# A minibinder against YbeY, mutation by mutation

The starting design is a 65-residue minibinder that lays helices and loops across a patch of β-sheet on its target, the endoribonuclease YbeY. It also reaches a neighboring target helix, while its N-terminal loop runs along the edge of the site.

Target sequence: MNSLWEKLKNRVLGRKYDLSLFFLPEKEMRRLNSTYRKKDYPANVLSFPLSKTAGEILINSFYKRKVKASTYLFIHSLLHLKGLGHGKRMSETETRMLRAIYPERYEAIMKEFFVSE

Starting binder sequence: MSSSSGVMSEEDLLKYIKGDYGPMLKKMGYSEEEIKRYQKRMLRVLSRSNVSEELREKAKKVLER

Computed backbone of the complex, before any changes:
Amino acid sequence: MNSLWEKLKNRVLGRKYDLSLFFLPEKEMRRLNSTYRKKDYPANVLSFPLSKTAGEILINSFYKRKVKASTYLFIHSLLHLKGLGHGKRMSETETRMLRAIYPERYEAIMKEFFVSE
Amino acid sequence: MSSSSGVMSEEDLLKYIKGDYGPMLKKMGYSEEEIKRYQKRMLRVLSRSNVSEELREKAKKVLER
């Protein structure tokens, strides 16, 4: 995990949180989305809160080289693992965090693809 | 959309562990060390969970092969 993502993880979940991260192929992201969310399309990202102190983030490998997009997906997932649900607080928090990293691009990043809701 | 309701239920956790990504992670070029860390994390989670001992042993076999 790169140093920016490690800082984001520590800020949201704390340094002691045991986080795992993998990029998985579109087929597997679809299979997991069907299994756990009953949706018949590939997920962009999935968060699995394994315990109060451990979790896993799975990102569609389509985004592996799309650094800005995958950073947004990562932030979104961190907030889910923290316990935020979909809604205004989630949206405002992820916007603030993404804007701090990409002050000129954050709106376009969020608009170009749907991660939440 | 991922689960956002706190921690996973025992039922979902067992389903997740049975899915074991080790073989696929190896095909994708993840190192054996990364895969071992994933498996060790799952074992640690299982040791703290409220699942039956029979089910815990079955999951251990999948994760420790």
């Amino acid at each position: 995990m790169n140093s920016l993502w490690e800082k984001l993880k520590n800020r949201v979940l704390g340094r002691k949180y045991d986080l795992s991260l993998f990029f998985l192929p579109e087929k597997e992201m679809r299979r997991l989305n069907s299994t756990y969310r009953k949706k018949d399309y590939p997920a962009n990202v999935l968060s699995f809160p394994l315990s109060k102190t451990a979790g896993e983030i799975l990102i569609n490998s389509f985004y592996k080289r799309k650094v800005k997009a995958s950073t947004y997906l990562f932030i979104h997932s961190l907030l889910h693992l923290k316990g935020l649900g979909h809604g205004k607080r989630m949206s405002e928090t992820e916007t603030r965090m993404l804007r701090a990293i990409y002050p000129e691009r954050y709106e376009a990043i969020m608009k170009e693809f749907f991660v939440s809701e | 959309m991922s689960s956002s309701s706190g921690v996973m239920s025992e039922e979902d956790l067992l389903k997740y562990i049975k899915g074991d990504y080790g073989p696929m992670l190896k095909k994708m070029g993840y190192s054996e060390e990364e895969i071992k860390r994933y498996q060790k994390r799952m074992l640690r989670v299982l040791s703290r969970s409220n699942v039956s001992e029979e089910l815990r042993e079955k999951a251990k076999k999948v994760l420790e092969r």

In the binder, Met8 and Tyr16 sit against the target's Phe48 and Leu50. Binder residues Leu25, Tyr30 and Tyr38 gather around target Phe22, and binder Arg41 pairs with target Asp18. All structures and binding changes here are computed, and none has been checked by measurement. Each step mutates the current lead, meaning the best binder so far, and only improvements are carried forward.

## The N-terminal loop and helix 3

The first step, Met8Tyr/Arg41Asn, is predicted to be damaging. Met8 lies against target Phe48, Pro49 and Leu50 and shares a backbone hydrogen bond with that proline. Arg41 forms a salt bridge with target Asp18 and a hydrogen bond with target Ser20. The mutant cannot be placed reliably on the target. A rigid ring may fit poorly where methionine bends into place, and asparagine is too short and neutral to replace arginine, but either mutation could be responsible.

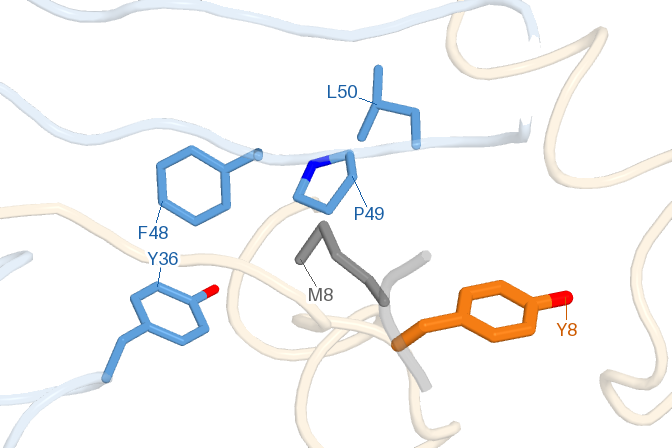
Met8Tyr beside target Tyr36, Phe48, Pro49 and Leu50, with the old side chain in gray, the new one in orange and target residues in blue. Only one of the repeated predictions is pictured each time, with dashes for its possible hydrogen bonds; a bond that most other predictions lack is treated as absent in the text.

With Ser3Asp, predicted affinity falls. Ser3 only brushes target Pro49, yet the aspartate variant has no dependable binding pose. So light a contact does not explain the loss.

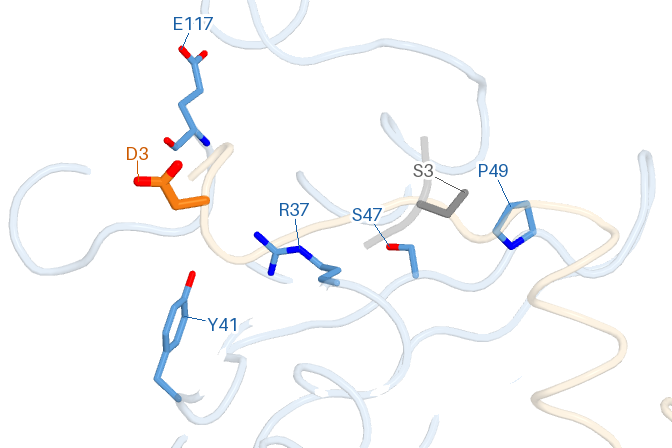
Ser3Asp, with the variant laid onto the earlier pose near target Arg37, Tyr41, Ser47, Pro49 and Glu117.

Tyr38Met gives a much poorer predicted binder. Tyr38, on helix 3, rests against target Phe22 and Glu56, and without it no clear binding arrangement emerges. The ring may help seat this particular design, since it offers a broad, rigid face that methionine lacks.

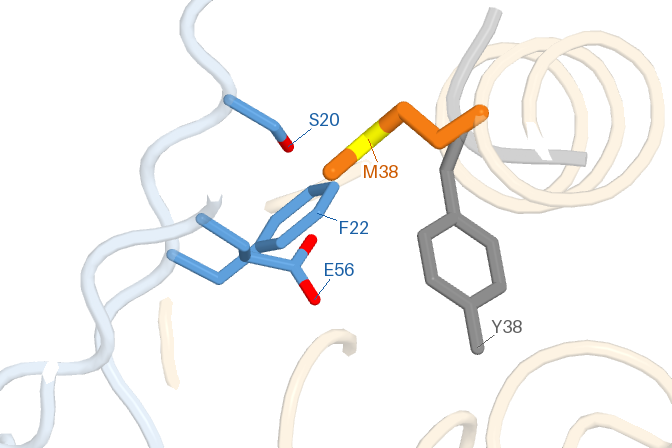
Tyr38Met, superimposed on the earlier pose beside target Ser20, Phe22 and Glu56.

Gln39Arg is predicted to be tolerated, with no real gain or loss. Although it is next door to Tyr38, neither glutamine nor arginine keeps a contact with the target here, so the added charge presumably has little to act on.

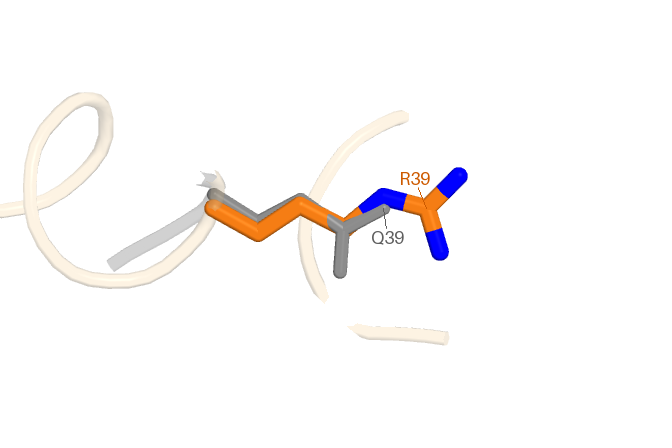
Gln39Arg, with no target residue near enough to be drawn.

Predicted affinity drops with Met28Ile/Arg41Pro. Met28, on helix 2, had been touching target Leu24 and Pro25, and the mutant's position on the target is uncertain. Proline cannot make Arg41's salt bridge and tends to disrupt helices, while β-branched isoleucine is less adaptable than methionine. Both are plausible causes, and this step does not separate them.

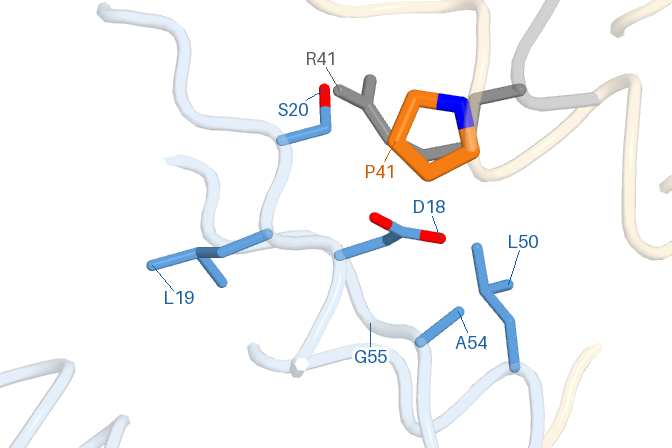
Arg41Pro among target Asp18, Leu19, Ser20, Leu50, Ala54 and Gly55.

## The N-terminus and helices 1 and 2

Met1Glu/Tyr16Ala is predicted to be severely damaging. Met1 contacts target Arg37 and His86. Tyr16, on helix 1, nestles among target Tyr36, Phe48, Leu50 and Glu56, and hydrogen-bonds to the glutamate. No convincing complex is found for the mutant. Cutting such a well-surrounded ring back to a methyl group is the obvious suspect, though the new N-terminal glutamate may contribute.

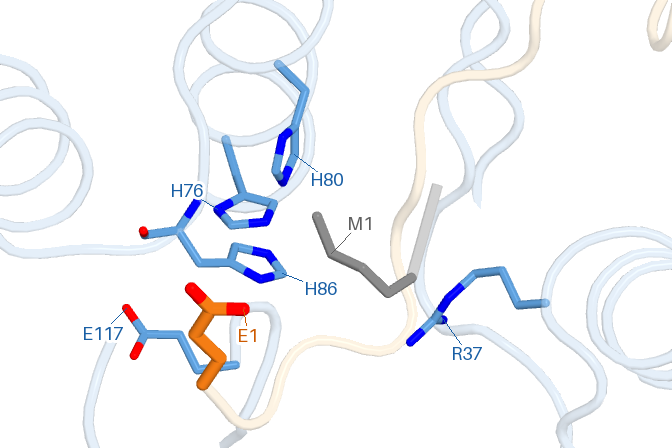
Met1Glu, overlaid on the earlier pose near target Arg37, His76, His80, His86 and Glu117.

Met1Tyr/Leu13Trp leaves predicted affinity about where it was. Tyr1 moves to target Tyr36, Phe48 and Pro49 and makes a backbone hydrogen bond with target Ser47. Trp13 touches target Leu50, as the leucine did. Meanwhile, Met8 stops packing against target Pro49, and Tyr16 against target Leu50. The bulkier residues seem to trade old contacts for new, and the starting design remains the current lead.

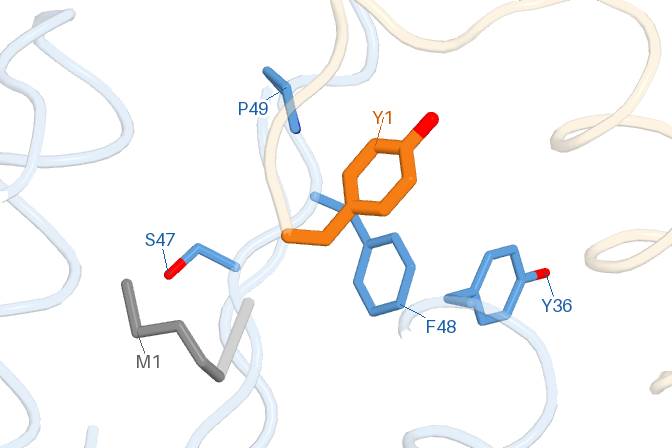
Met1Tyr, with the old binder laid onto the new pose beside target Tyr36, Ser47, Phe48 and Pro49.

Ser3Asp/Lys27Arg is predicted to be advantageous and becomes the current lead. Lys27 had no lasting target contact, whereas Arg27 reaches from helix 2 to form a salt bridge with target Glu28, despite the like charge of target Arg31 nearby. Asp3 has no steady partner. The binder also shifts: its Asp20 now meets target Leu32 and hydrogen-bonds to target Tyr36. In exchange, Tyr21 leaves target Leu32, Met24 leaves target Glu28, and Tyr30 loses its hydrogen bond to the backbone of target Phe23. Since Ser3Asp alone was unfavorable, Arg27 probably drives the gain, through the salt bridge, the new seating or both.

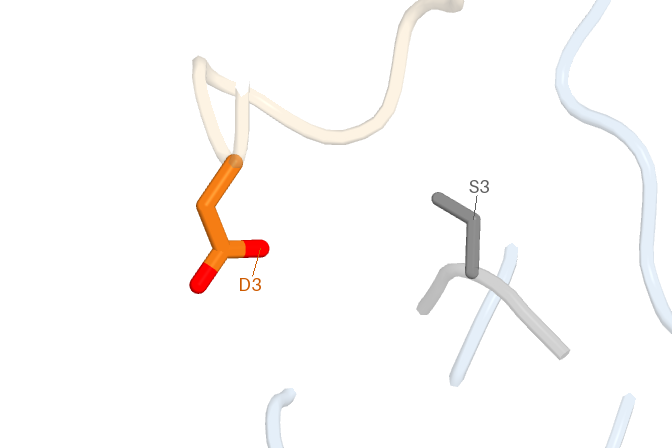
Ser3Asp, with the old binder laid onto the new pose and no target residue close enough to show.

## Around target Phe48, Pro49 and Ser51

Predicted affinity falls sharply with Met8Thr. In the current lead, Met8 covers target Phe48 and Pro49 and retains its backbone hydrogen bond, but the threonine variant finds no well-defined pose. A short, branched, polar side chain probably cannot cover that hydrophobic surface. The earlier tyrosine variant is also consistent with a preference for something long and flexible.

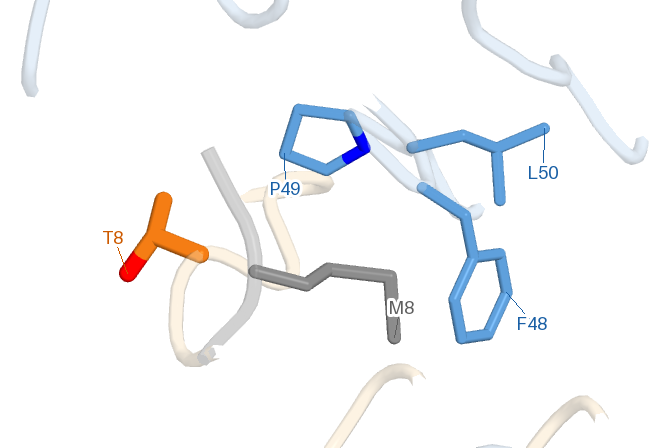
Met8Thr, placed on the earlier pose against target Phe48, Pro49 and Leu50.

Tyr16Phe makes a poorer predicted binder. The ring still contacts target Tyr36 and Phe48 and picks up target Leu32, but it loses target Leu50 and Glu56, including the hydrogen bond to the latter. New contacts from the binder's N-terminus to target Tyr41, Asn44 and Phe114 do not compensate. Only a hydroxyl has been removed, which suggests that its bond to Glu56 matters and helps position the ring.

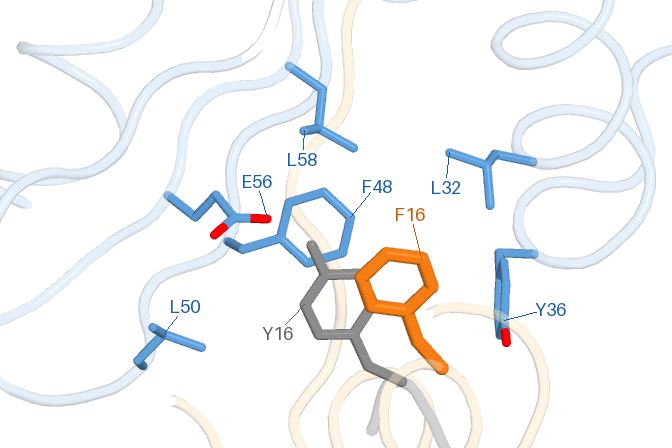
Tyr16Phe surrounded by target Leu32, Tyr36, Phe48, Leu50, Glu56 and Leu58.

Gly6Asn/Val7Ala is predicted to be damaging. Val7 leans on target Ser51 and Lys52, while alanine reaches only the serine. Gly6 grazed target Pro49, and Asn6 skims a wider area, out to target Leu81, Lys82 and Gly83, without settling against it. The whole binder shifts too. Reduced packing, an altered loop shape or both could account for the result.

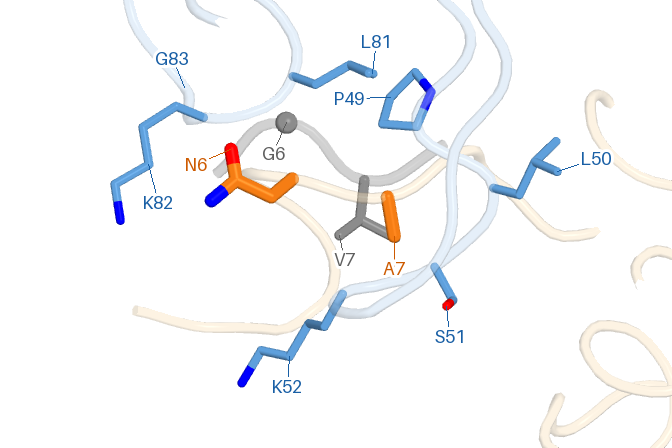
Gly6Asn/Val7Ala near target Pro49 to Lys52 and Leu81 to Gly83.

Ser49Gly lowers predicted affinity. This loop position after helix 3 makes only glancing contact with target Ser51 before and after, and the binder's N-terminal loop actually gains backbone hydrogen bonds. The contacts offer no clear explanation, though glycine's extra flexibility could carry a cost.

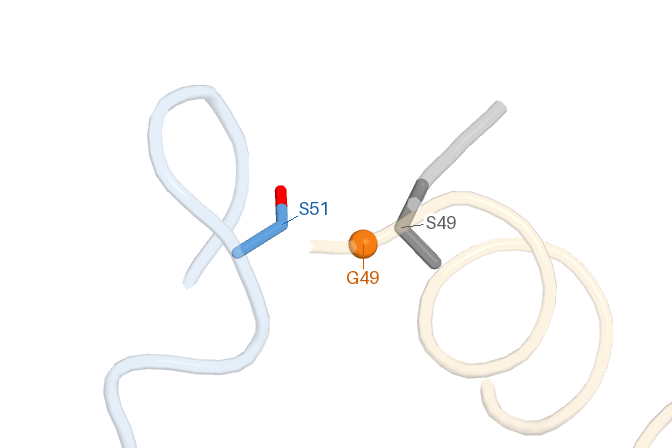
Ser49Gly next to target Ser51.

## Target Leu24 to Tyr36 and the binder's N-terminal loop

Tyr16Ala/Met28Arg yields a far poorer predicted binder. It removes the Tyr16 ring and hydroxyl and puts a charge where Met28 lies on target Phe22 and Leu24. The resulting complex is too uncertain to interpret. Both variants containing Tyr16Ala fare very badly, so this one says little about arginine at position 28.

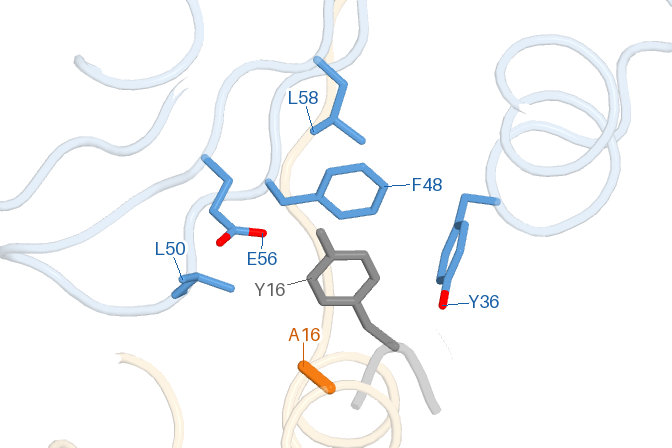
Tyr16Ala, mapped onto the earlier pose among target Tyr36, Phe48, Leu50, Glu56 and Leu58.

With Met28Leu, predicted affinity rises, and the mutation joins the current lead. The side chain's contacts move from target Phe22 and Leu24 to target Leu24 and Pro25. Leucine is similarly hydrophobic, suits a helix and has fewer rotatable bonds to immobilize, which may make it a more economical fit for this nonpolar patch.

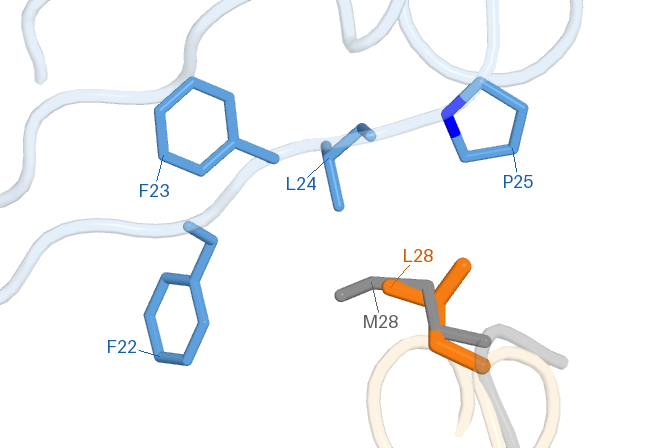
Met28Leu alongside target Phe22, Phe23, Leu24 and Pro25.

Gly6Asp is predicted to be tolerated but brings no benefit, so it is not kept. Aspartate retains the faint contact with target Pro49 and comes near target Lys52 without forming a salt bridge. Glycine is evidently not essential here, which hints that Val7Ala mattered in the earlier pair.

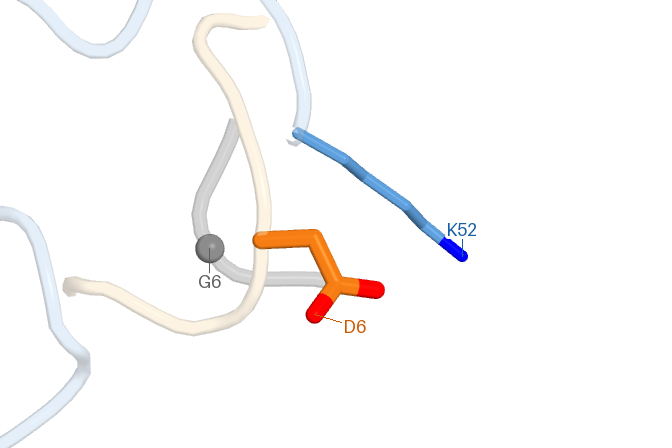
Gly6Asp near target Lys52.

Asp20Val produces a better predicted binder and is carried forward. Asp20, at the end of helix 1, had a salt bridge with target Arg31, a hydrogen bond to target Tyr36 and packing against target Leu32. Valine keeps just a light touch on the leucine. Elsewhere, Met8 regains target Leu50 and Met24 regains target Glu28, while Leu28 loses target Leu24 and Arg41 loses its hydrogen bond to target Ser20. The local contacts do not explain the gain. Perhaps aspartate's polar bonds did not repay the cost of shedding water, or valine lets the binder settle better overall.

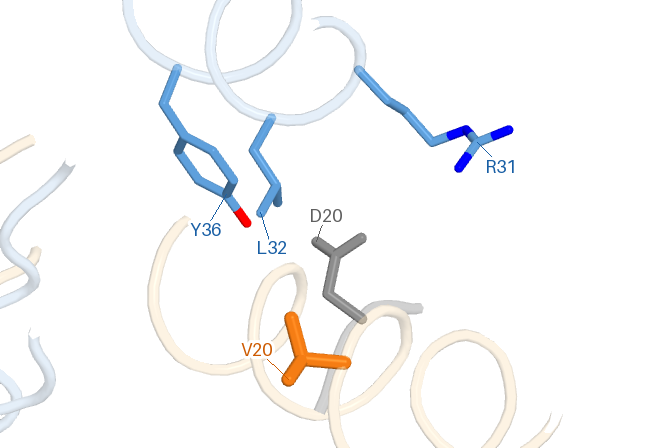
Asp20Val facing target Arg31, Leu32 and Tyr36.

## Around target Phe22

Gly6Pro/Tyr38Glu is predicted to be damaging. Pro6 sits more closely against target Pro49 than glycine did, and Glu38 still touches target Phe22, so no lost contact stands out. A carboxylate is probably a poor neighbor for that nonpolar ring, but proline could also restrict the loop unfavorably.

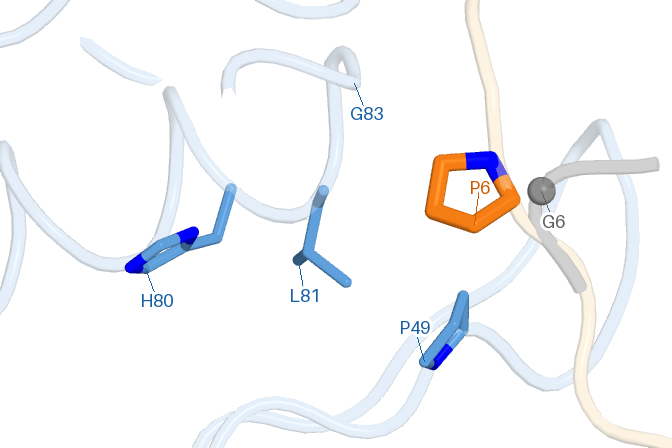
Gly6Pro with target Pro49, His80, Leu81 and Gly83.

Predicted affinity is essentially unchanged by Tyr30Glu, and the current lead stays. Both position 30 and Leu25 lose contact with target Phe22, while Arg41 recovers its hydrogen bond to target Ser20. The Tyr30 ring appears dispensable, perhaps because a glutamate in this loop can turn toward water.

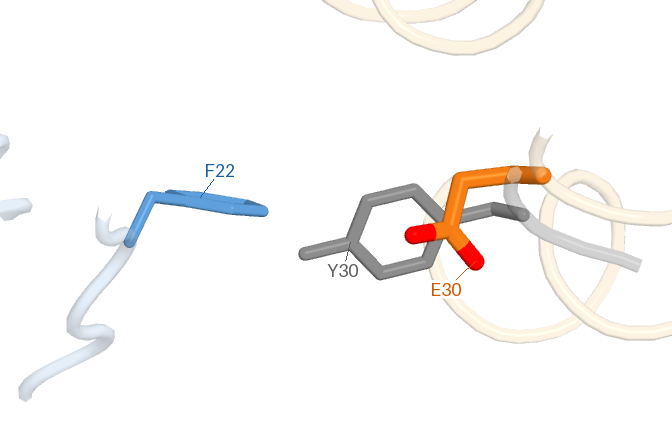
Tyr30Glu beside target Phe22.

Arg27His/Tyr38Met is predicted to be tolerated, without improving on the current lead. His27 gives up the salt bridge with target Glu28 but also escapes the like charge of target Arg31, and Met38 maintains contact with target Phe22. Val20 closes in on target Leu32, while Tyr16 stops packing against target Tyr36, and Leu25 against target Phe22. Tyr38Met alone was very harmful in the starting design, so its effect seems to depend on context, whether that is His27 or the mutations accumulated since.

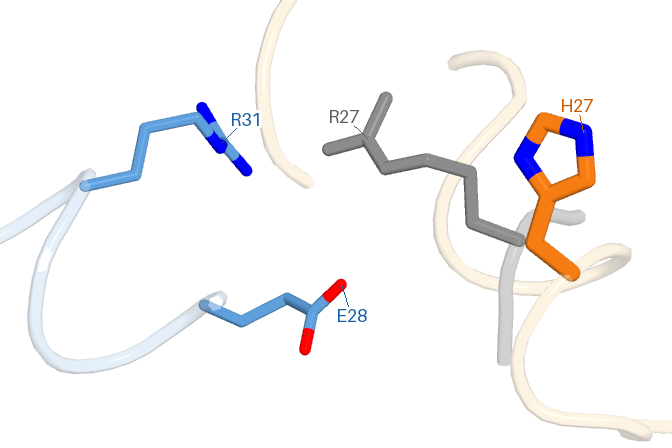
Arg27His near target Glu28 and Arg31.

## The whole interface

The best design overall carries Ser3Asp/Asp20Val/Lys27Arg/Met28Leu. It is a far better predicted binder than the start, and its interface is modelled with confidence.

Final binder sequence: MSDSSGVMSEEDLLKYIKGVYGPMLKRLGYSEEEIKRYQKRMLRVLSRSNVSEELREKAKKVLER

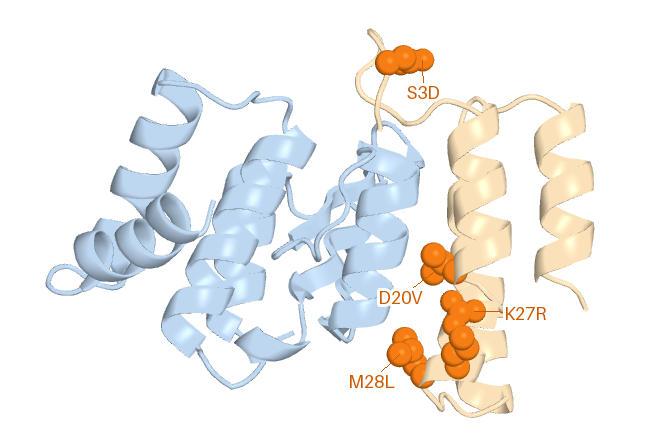
The final complex, with the target in pale blue, the binder in pale orange and side chains that differ from the start as orange spheres.

The predictions most clearly favor keeping two binder anchors. Position 8 suits a long, flexible hydrophobic side chain over target Phe48, Pro49 and Leu50. Position 16 suits tyrosine, with its ring on the same patch and its hydroxyl bonded to target Glu56. Valine at 7 and arginine at 41, opposite target Asp18, also look worth keeping, although they were changed only in pairs.

Toward the target helix, the predictions favor leucine at binder position 28 and valine over aspartate at 20. Arginine at 27, facing target Glu28, appears preferable to lysine, though its salt bridge is not indispensable. Position 38 does best with a sizable uncharged side chain against target Phe22, and tyrosine is the safer choice.

Binder positions 1, 6, 13, 30 and 39 each accept at least one substitution at no predicted cost. The predictions argue against shrinking the anchors, removing the Tyr16 hydroxyl or placing glycine at 49 and, less certainly, against glutamate at 38 or proline in helix 3.